How can a small protein grip a surface that mixes positively charged arginines with polar groups and oily side chains? Charged and polar groups need partners to replace the water they lose, while oily ones need a close fit. The target here is a KfrA N-terminal DNA-binding domain-containing protein from Hymenobacter, possibly just one domain of it.

Target sequence: MQQANNKEAPTPTLHQLIRGLGRRTNVINDALKLLEQRGHTFSKSAVYTTINRNGTNNATIEAALLDAIEAERSKKDSSTARRQALAA

The starting design is a 91-residue minibinder: MEEFLIELLEFIEEEGDPSFDINSEASVKRKANKFIKKLKGAKKAKYQKTYDSIVNDPDASMDMVDAMPGIYKKVGPKRGDKIVKIFAQLN

Backbone model:
Amino acid sequence: MQQANNKEAPTPTLHQLIRGLGRRTNVINDALKLLEQRGHTFSKSAVYTTINRNGTNNATIEAALLDAIEAERSKKDSSTARRQALAA
Amino acid sequence: MEEFLIELLEFIEEEGDPSFDINSEASVKRKANKFIKKLKGAKKAKYQKTYDSIVNDPDASMDMVDAMPGIYKKVGPKRGDKIVKIFAQLN
């Protein structure tokens, strides 16, 4: 069995992913909400620190941030698709 | 925002108030207001506007994300972490 090679695109950092979401998003608060639902109590500053360290210090916070980022991207993609369908 | 937060931390460090509590919203806000009160002219107006934006606008958290790399590069990891804590108390 041969492992797939994934070197063609560099992996974006948490910072890059969050900056790409644009205005009127609040993934920090979304991630905190998810963490509480998962039984964790972290400070807002712990979430900022995890972003700065690209998740290397806290995999639990990283997972919540990635989930919040995915939710925001899915919402934006759905809105774009609806606008395109209405324009047709 | 970067300039305001860095200078606020420098003010807090220079003052050396033993009663300052970085984990207290009230303590951090008192120091921010004291810092701004000592300023004059256009800088005071600019920093008052910046402070009001941080306290009143939830979207300021994304402005902090944008500012973090420059802050950490300028002041290093220890002081950068303090600035993040200060922001978290204000926002």

All structures are computed, and each effect on binding is a prediction drawn from the modelled interface, not a measurement. Every swap is made in the binder, on the best design so far.

## Candidate 1

Is swapping proline 77 to glutamine an upgrade? No, it is predicted to be more of a sidegrade. Pro77, in helix 5, has no steady contact with the target, and glutamine only grazes the target's Arg53. The starting design stays.

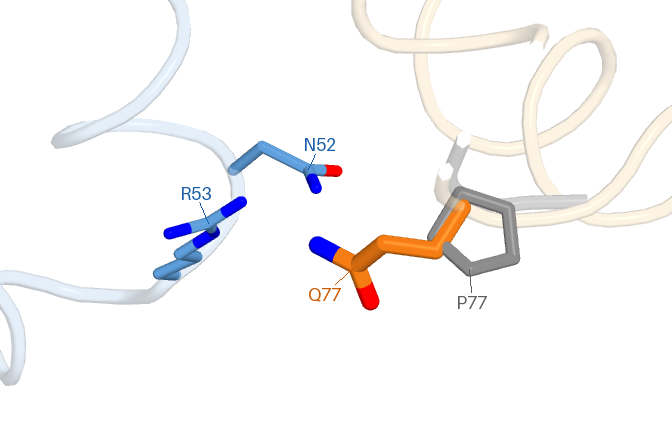
Proline 77 to glutamine near the target's Asn52 and Arg53, with the old side chain gray, the new one orange and target residues blue. Each close-up shows one of several predicted models, with close polar atoms joined by dashes; the text goes by what most predictions agree on, which may be fewer bonds.

## Candidate 2

Does binding rise after swapping valine 84 to glutamine? No, predicted binding stays flat. Val84, in helix 5, rests against the target's Ser45 and Tyr48. Glutamine keeps Tyr48 but trades Ser45 for hydrogen bonds to the target's Thr49, which may only repay the cost of shedding water. Valine stays.

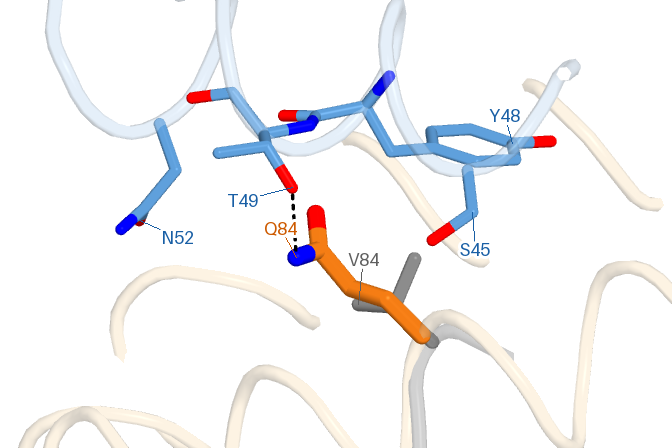
Valine 84 to glutamine, with the target's Ser45, Tyr48, Thr49 and Asn52.

## Candidate 3

Is the variant with methionine 64 to valine and alanine 88 to asparagine an improvement? No, it is a predicted step backward and is dropped. Met64, in helix 4, lies against the target's Tyr48, and Ala88, in helix 5, against its Lys44 and Ser45. The variant cannot be placed reliably, so its contacts offer no explanation, and neither swap can be singled out.

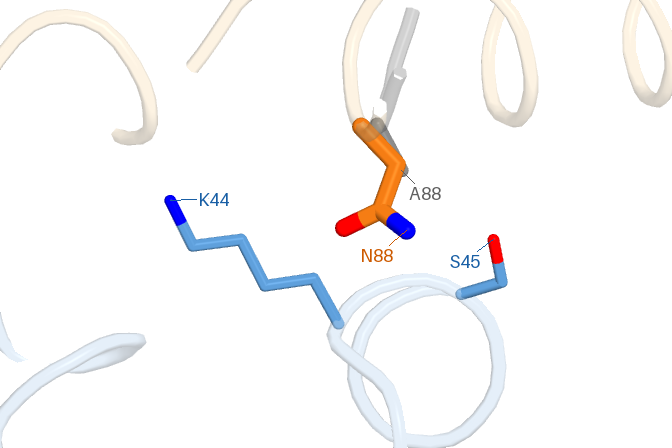
Alanine 88 to asparagine, with the target's Lys44 and Ser45.

## Candidate 4

Does swapping aspartate 66 to methionine and valine 84 to asparagine raise binding? It doesn't; modelled binding is flat. In helix 4, Met66 replaces a salt bridge to the target's Arg19 with packing against that residue, perhaps an even trade. Asn84 meets the target's Ser45 and Tyr48 as valine does. Neither swap is kept.

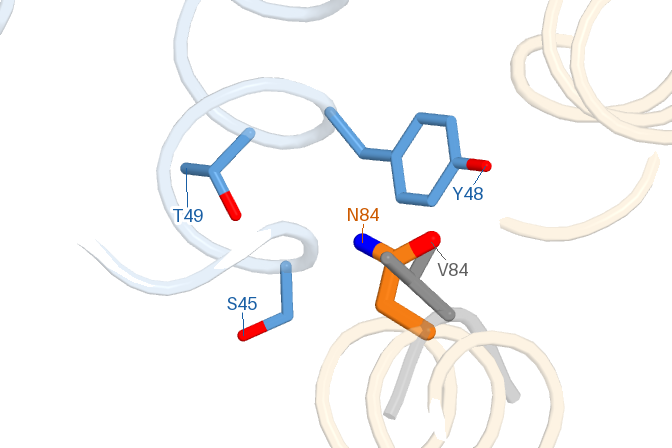
Valine 84 to asparagine, with the target's Ser45, Tyr48 and Thr49.

## Candidate 5

Would aspartate 59 to glutamine with proline 69 to leucine be a step backward? No, the prediction is more like standing still. In helix 4, position 59 gives up a salt bridge to the target's Arg24 but leans on that residue and hydrogen-bonds to the neighboring Thr25 backbone. Leu69, like proline, touches the target's His15. Neither swap carries forward.

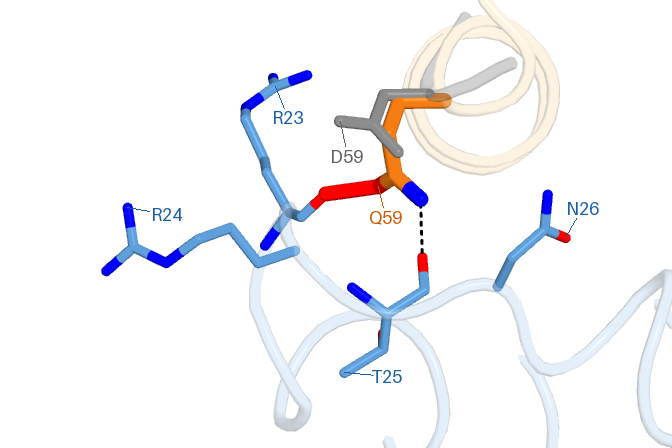
Aspartate 59 to glutamine, with the target's Arg23, Arg24, Thr25 and Asn26.

## Candidate 6

Is serine 61 to proline an upgrade? Yes, a predicted upgrade, and it is kept. Ser61 hydrogen-bonds to the target's Asn26, whereas proline nestles against it. Proline restricts the backbone and often suits a helix's first turn, so it may steady this early part of helix 4.

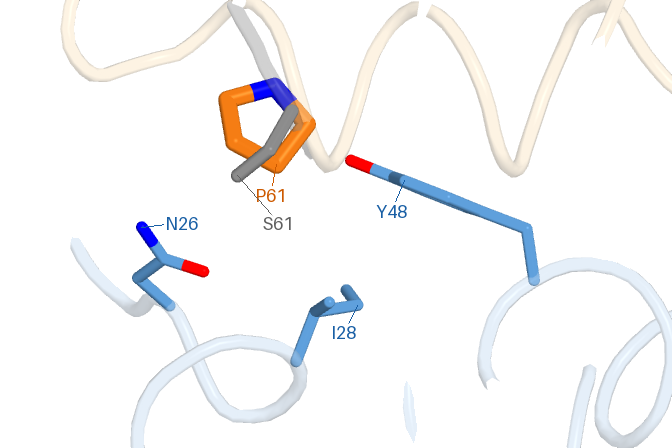
Serine 61 to proline, with the target's Asn26, Ile28 and Tyr48.

## Candidate 7

Does binding rise after swapping alanine 45 to lysine? No, computed binding stays level. Neither side chain at this helix 3 position makes lasting contact with the target, and alanine stays.

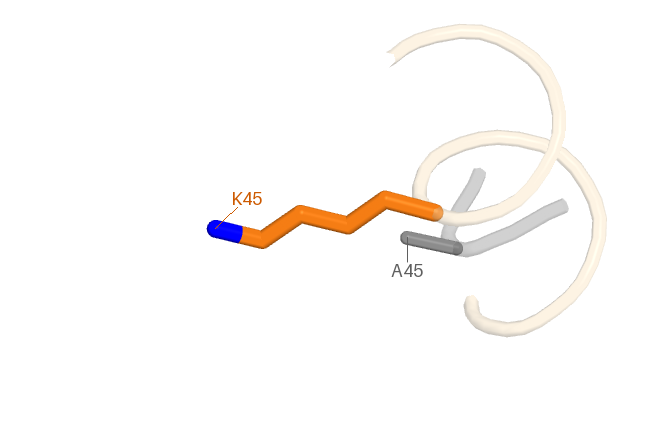
Alanine 45 to lysine, with no target residue close enough to draw.

## Candidate 8

Is proline 77 to glutamine an improvement on the best design so far, which now carries Pro61? Yes, a predicted improvement, and it carries forward. Glutamine again just brushes the target's Arg53, where proline has no steady contact. The contacts don't explain why the outcome differs from candidate 1.

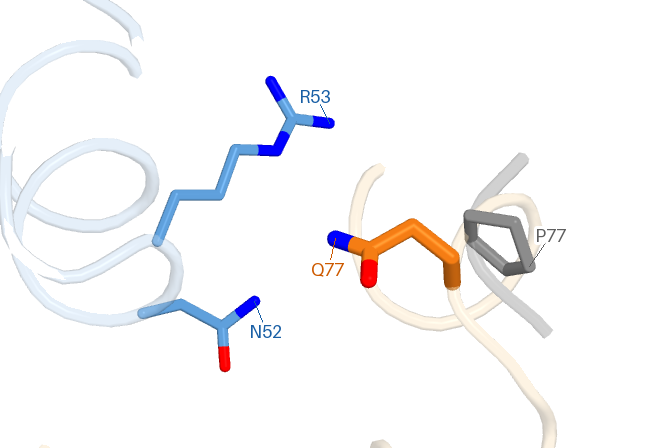
Proline 77 to glutamine, with the target's Asn52 and Arg53.

## Candidate 9

Does swapping phenylalanine 87 to leucine raise binding? It doesn't; it lowers predicted binding sharply. Phe87, in helix 5, presses against the target's Tyr48, while leucine finds no stable partner. Contacts shift elsewhere too: some form, but the binder's Pro61, Val65 and Met68 lose the target's Asn26, Ile18 and Ile51, respectively. The aromatic ring probably helps seat the whole interface, and it stays.

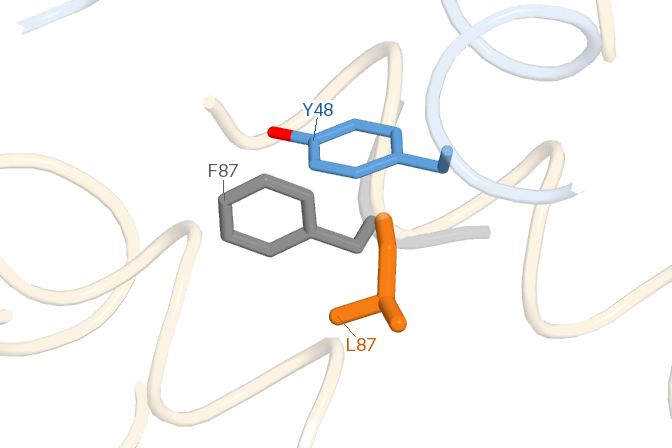
Phenylalanine 87 to leucine, with the target's Tyr48.

## Candidate 10

Would aspartate 59 to glutamine alone be a step backward? Yes, modelled binding worsens, so aspartate stays. Asp59 now forms salt bridges with both Arg23 and Arg24 in a target loop. Neutral glutamine still touches the loop but loses both bridges, and the binder's Asp63 loses its own to Arg23. Candidate 5 had less charge pairing to lose, as well as a second swap, which may explain its milder result.

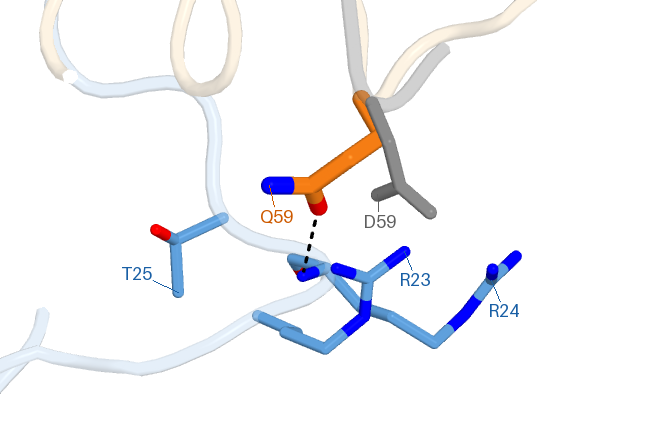
Aspartate 59 to glutamine, with the target's Arg23, Arg24 and Thr25.

## Candidate 11

Is valine 84 to isoleucine with lysine 85 to glutamine an upgrade? No, a predicted downgrade, and both are dropped. In helix 5, Ile84 still meets the target's Ser45 and Tyr48, and Gln85 skims that serine as lysine does. Such similar contacts neither explain the loss nor show which swap causes it.

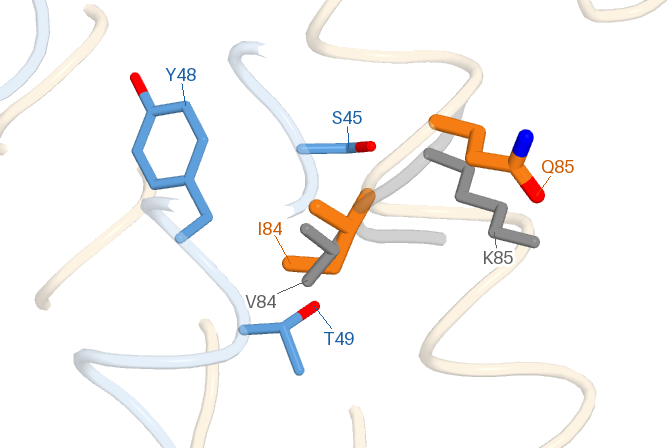
Valine 84 to isoleucine and lysine 85 to glutamine, with the target's Ser45, Tyr48 and Thr49.

## Candidate 12

Does binding rise after swapping aspartate 63 to glutamine? No, it is predicted to fall. Asp63, in helix 4, forms a salt bridge with the target's Arg23, while glutamine holds no steady contact. The binder's Val65 also slips off the target's Ile18. Negative charge again seems to suit the arginine loop, and Asp63 stays.

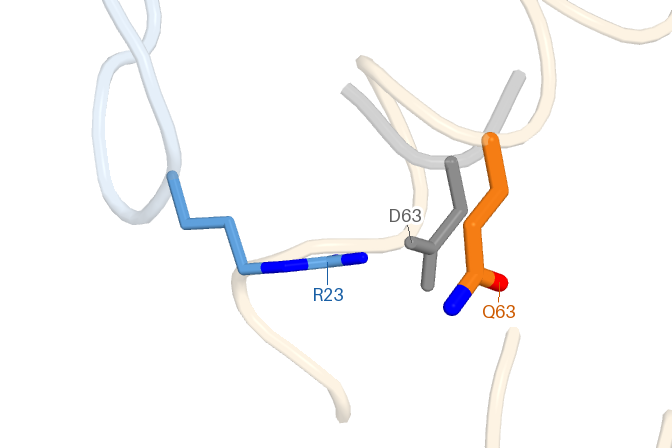
Aspartate 63 to glutamine, with the target's Arg23.

## Candidate 13

Is the variant with methionine 62 to asparagine and aspartate 66 to glutamate an improvement? No, it is a computed step backward and is set aside. In helix 4, position 62 exchanges packing against the target's Ile18 for hydrogen bonds to its Thr25. Glu66 keeps the negative charge but lies against the target's Arg19 without the salt bridge. Candidate 4 loses that bridge with no net penalty, so the cause remains uncertain.

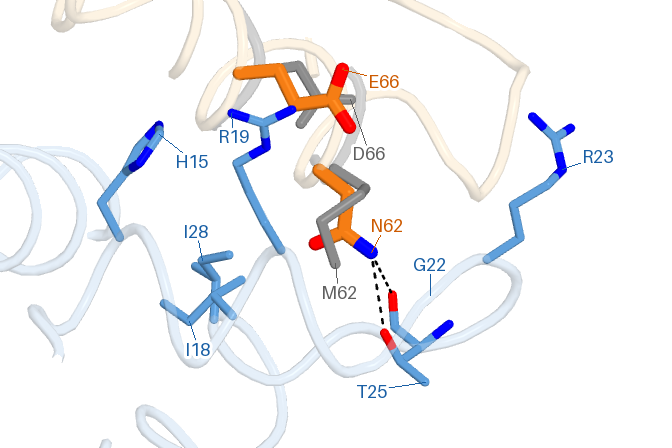
Methionine 62 to asparagine and aspartate 66 to glutamate, with target residues including Ile18, Arg19 and Thr25.

## Candidate 14

Does swapping tyrosine 72 to leucine raise binding? It doesn't; it lowers expected binding. Both side chains reach from helix 4 to the target's Asn52. With leucine, although some contacts form elsewhere, the binder's Met64 and Val65 lose the target's Tyr48, and the binder's Val84 loses the target's Ser45. The larger tyrosine may keep that packing aligned, and it stays.

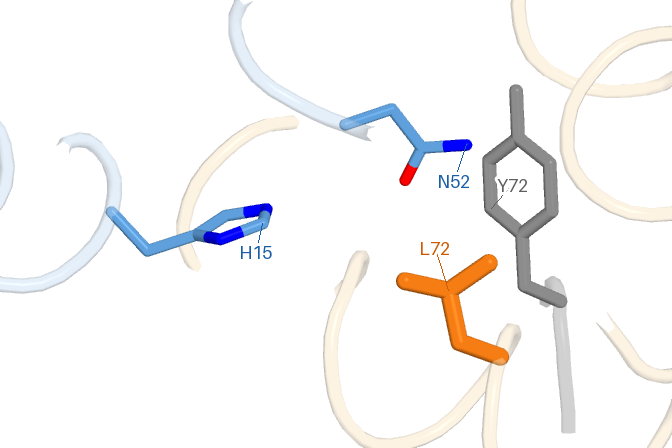
Tyrosine 72 to leucine, with the target's His15 and Asn52.

## Candidate 15

Would glutamate 25 to lysine with methionine 62 to glutamine be a step backward? No, it is a predicted step forward, and both are kept. Where Met62 rests on the target's Ile18, glutamine hydrogen-bonds to that residue's backbone and to the target's Thr25, and fits against its Gly22. Being longer than asparagine, glutamine may span these partners better. Position 25, in helix 2, has no steady target contact either way, but its contribution cannot be excluded.

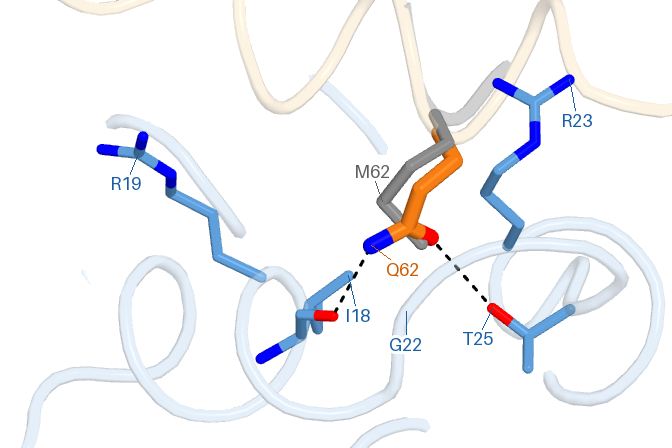
Methionine 62 to glutamine, with target residues including Ile18, Gly22 and Thr25.

## Candidate 16

Is serine 24 to aspartate an upgrade? No, it is modelled as a sidegrade. Neither residue in this binder loop engages the target steadily, so the added charge apparently finds no partner there. Serine stays.

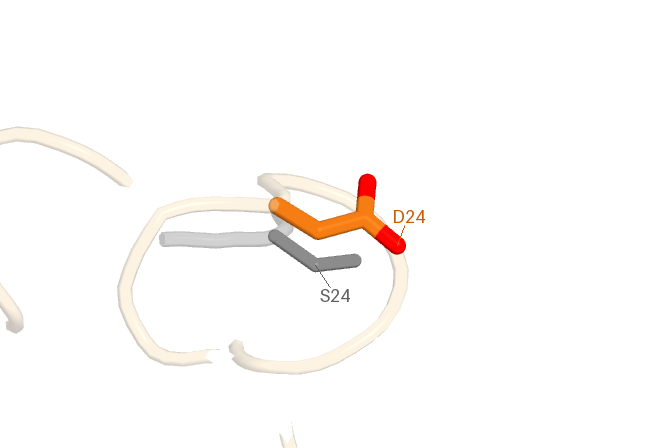
Serine 24 to aspartate, with no target residue near enough to show.

## Candidate 17

With Lys25 and Gln62 in the binder, does binding rise after swapping tyrosine 72 to leucine? No, predicted binding falls again. Leucine keeps contact with the target's Asn52, but the binder's Val65 and Val84 once more lose the target's Tyr48 and Ser45, respectively. The repeat suggests that tyrosine supports packing beyond its own contact, and it is retained.

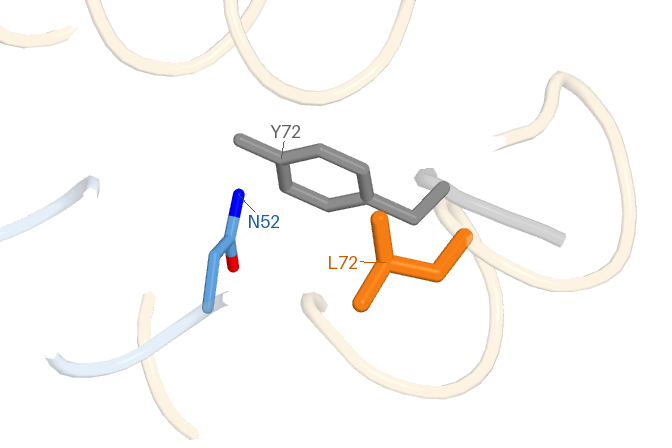
Tyrosine 72 to leucine, with the target's Asn52.

## Candidate 18

Is the variant with glycine 16 to lysine and proline 69 to asparagine an improvement over the best design so far? Yes, a predicted improvement, and both are kept. Asn69 preserves proline's contact with the target's His15 and adds a hydrogen bond, which the leucine side chain of candidate 5 cannot offer. The binder's Met68 also gains that histidine, while its Val65 loses the target's Tyr48. Removing proline may ease helix 4 as well. Loop position 16 has no steady target contact before or after, but neither swap is tested alone.

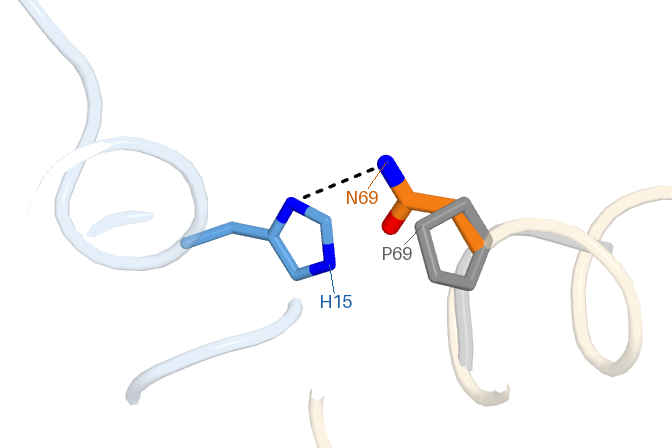
Proline 69 to asparagine, with the target's His15.

## What this target wants

Candidate 18 is the best design overall and is predicted to bind far better than the start. It carries Lys16, Lys25, Pro61, Gln62, Asn69 and Gln77.

Final sequence: MEEFLIELLEFIEEEKDPSFDINSKASVKRKANKFIKKLKGAKKAKYQKTYDSIVNDPDAPQDMVDAMNGIYKKVGQKRGDKIVKIFAQLN

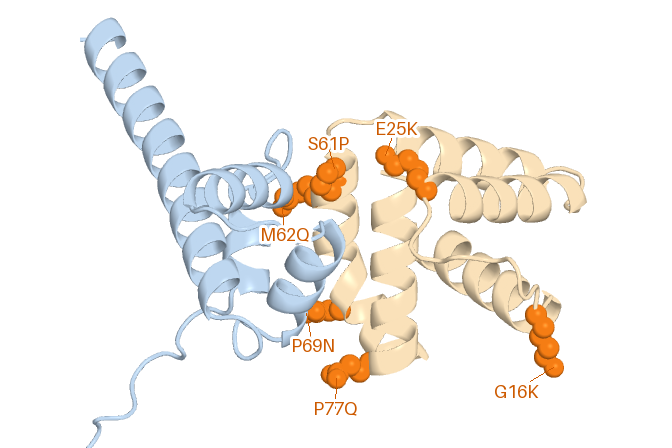
The final complex, with the target pale blue, the binder pale orange and side chains that differ from the start as orange spheres.

The predictions favor an interface carried by binder helices 4 and 5. Acidic side chains meet the arginines, with the binder's Asp59 and Asp63 at the target's Arg23, Asp66 at its Arg19, and Asp81 at its Arg53. The binder's nonpolar Met64, Met68, Val84 and especially aromatic Phe87 gather around the target's Tyr48, with Tyr72 apparently supporting the fit.

They also favor proline at binder position 61 and, in its presence, glutamine at 77. Hydrogen-bonding Gln62 and Asn69 look useful, though each arrives with a second swap.

The predictions argue against replacing either Phe87 or Tyr72 with leucine, and against neutralizing Asp59 or Asp63. They also disfavor three binder pairs: Val64 with Asn88, Ile84 with Gln85, and Asn62 with Glu66. Single swaps that add charge away from the interface bring no predicted gain.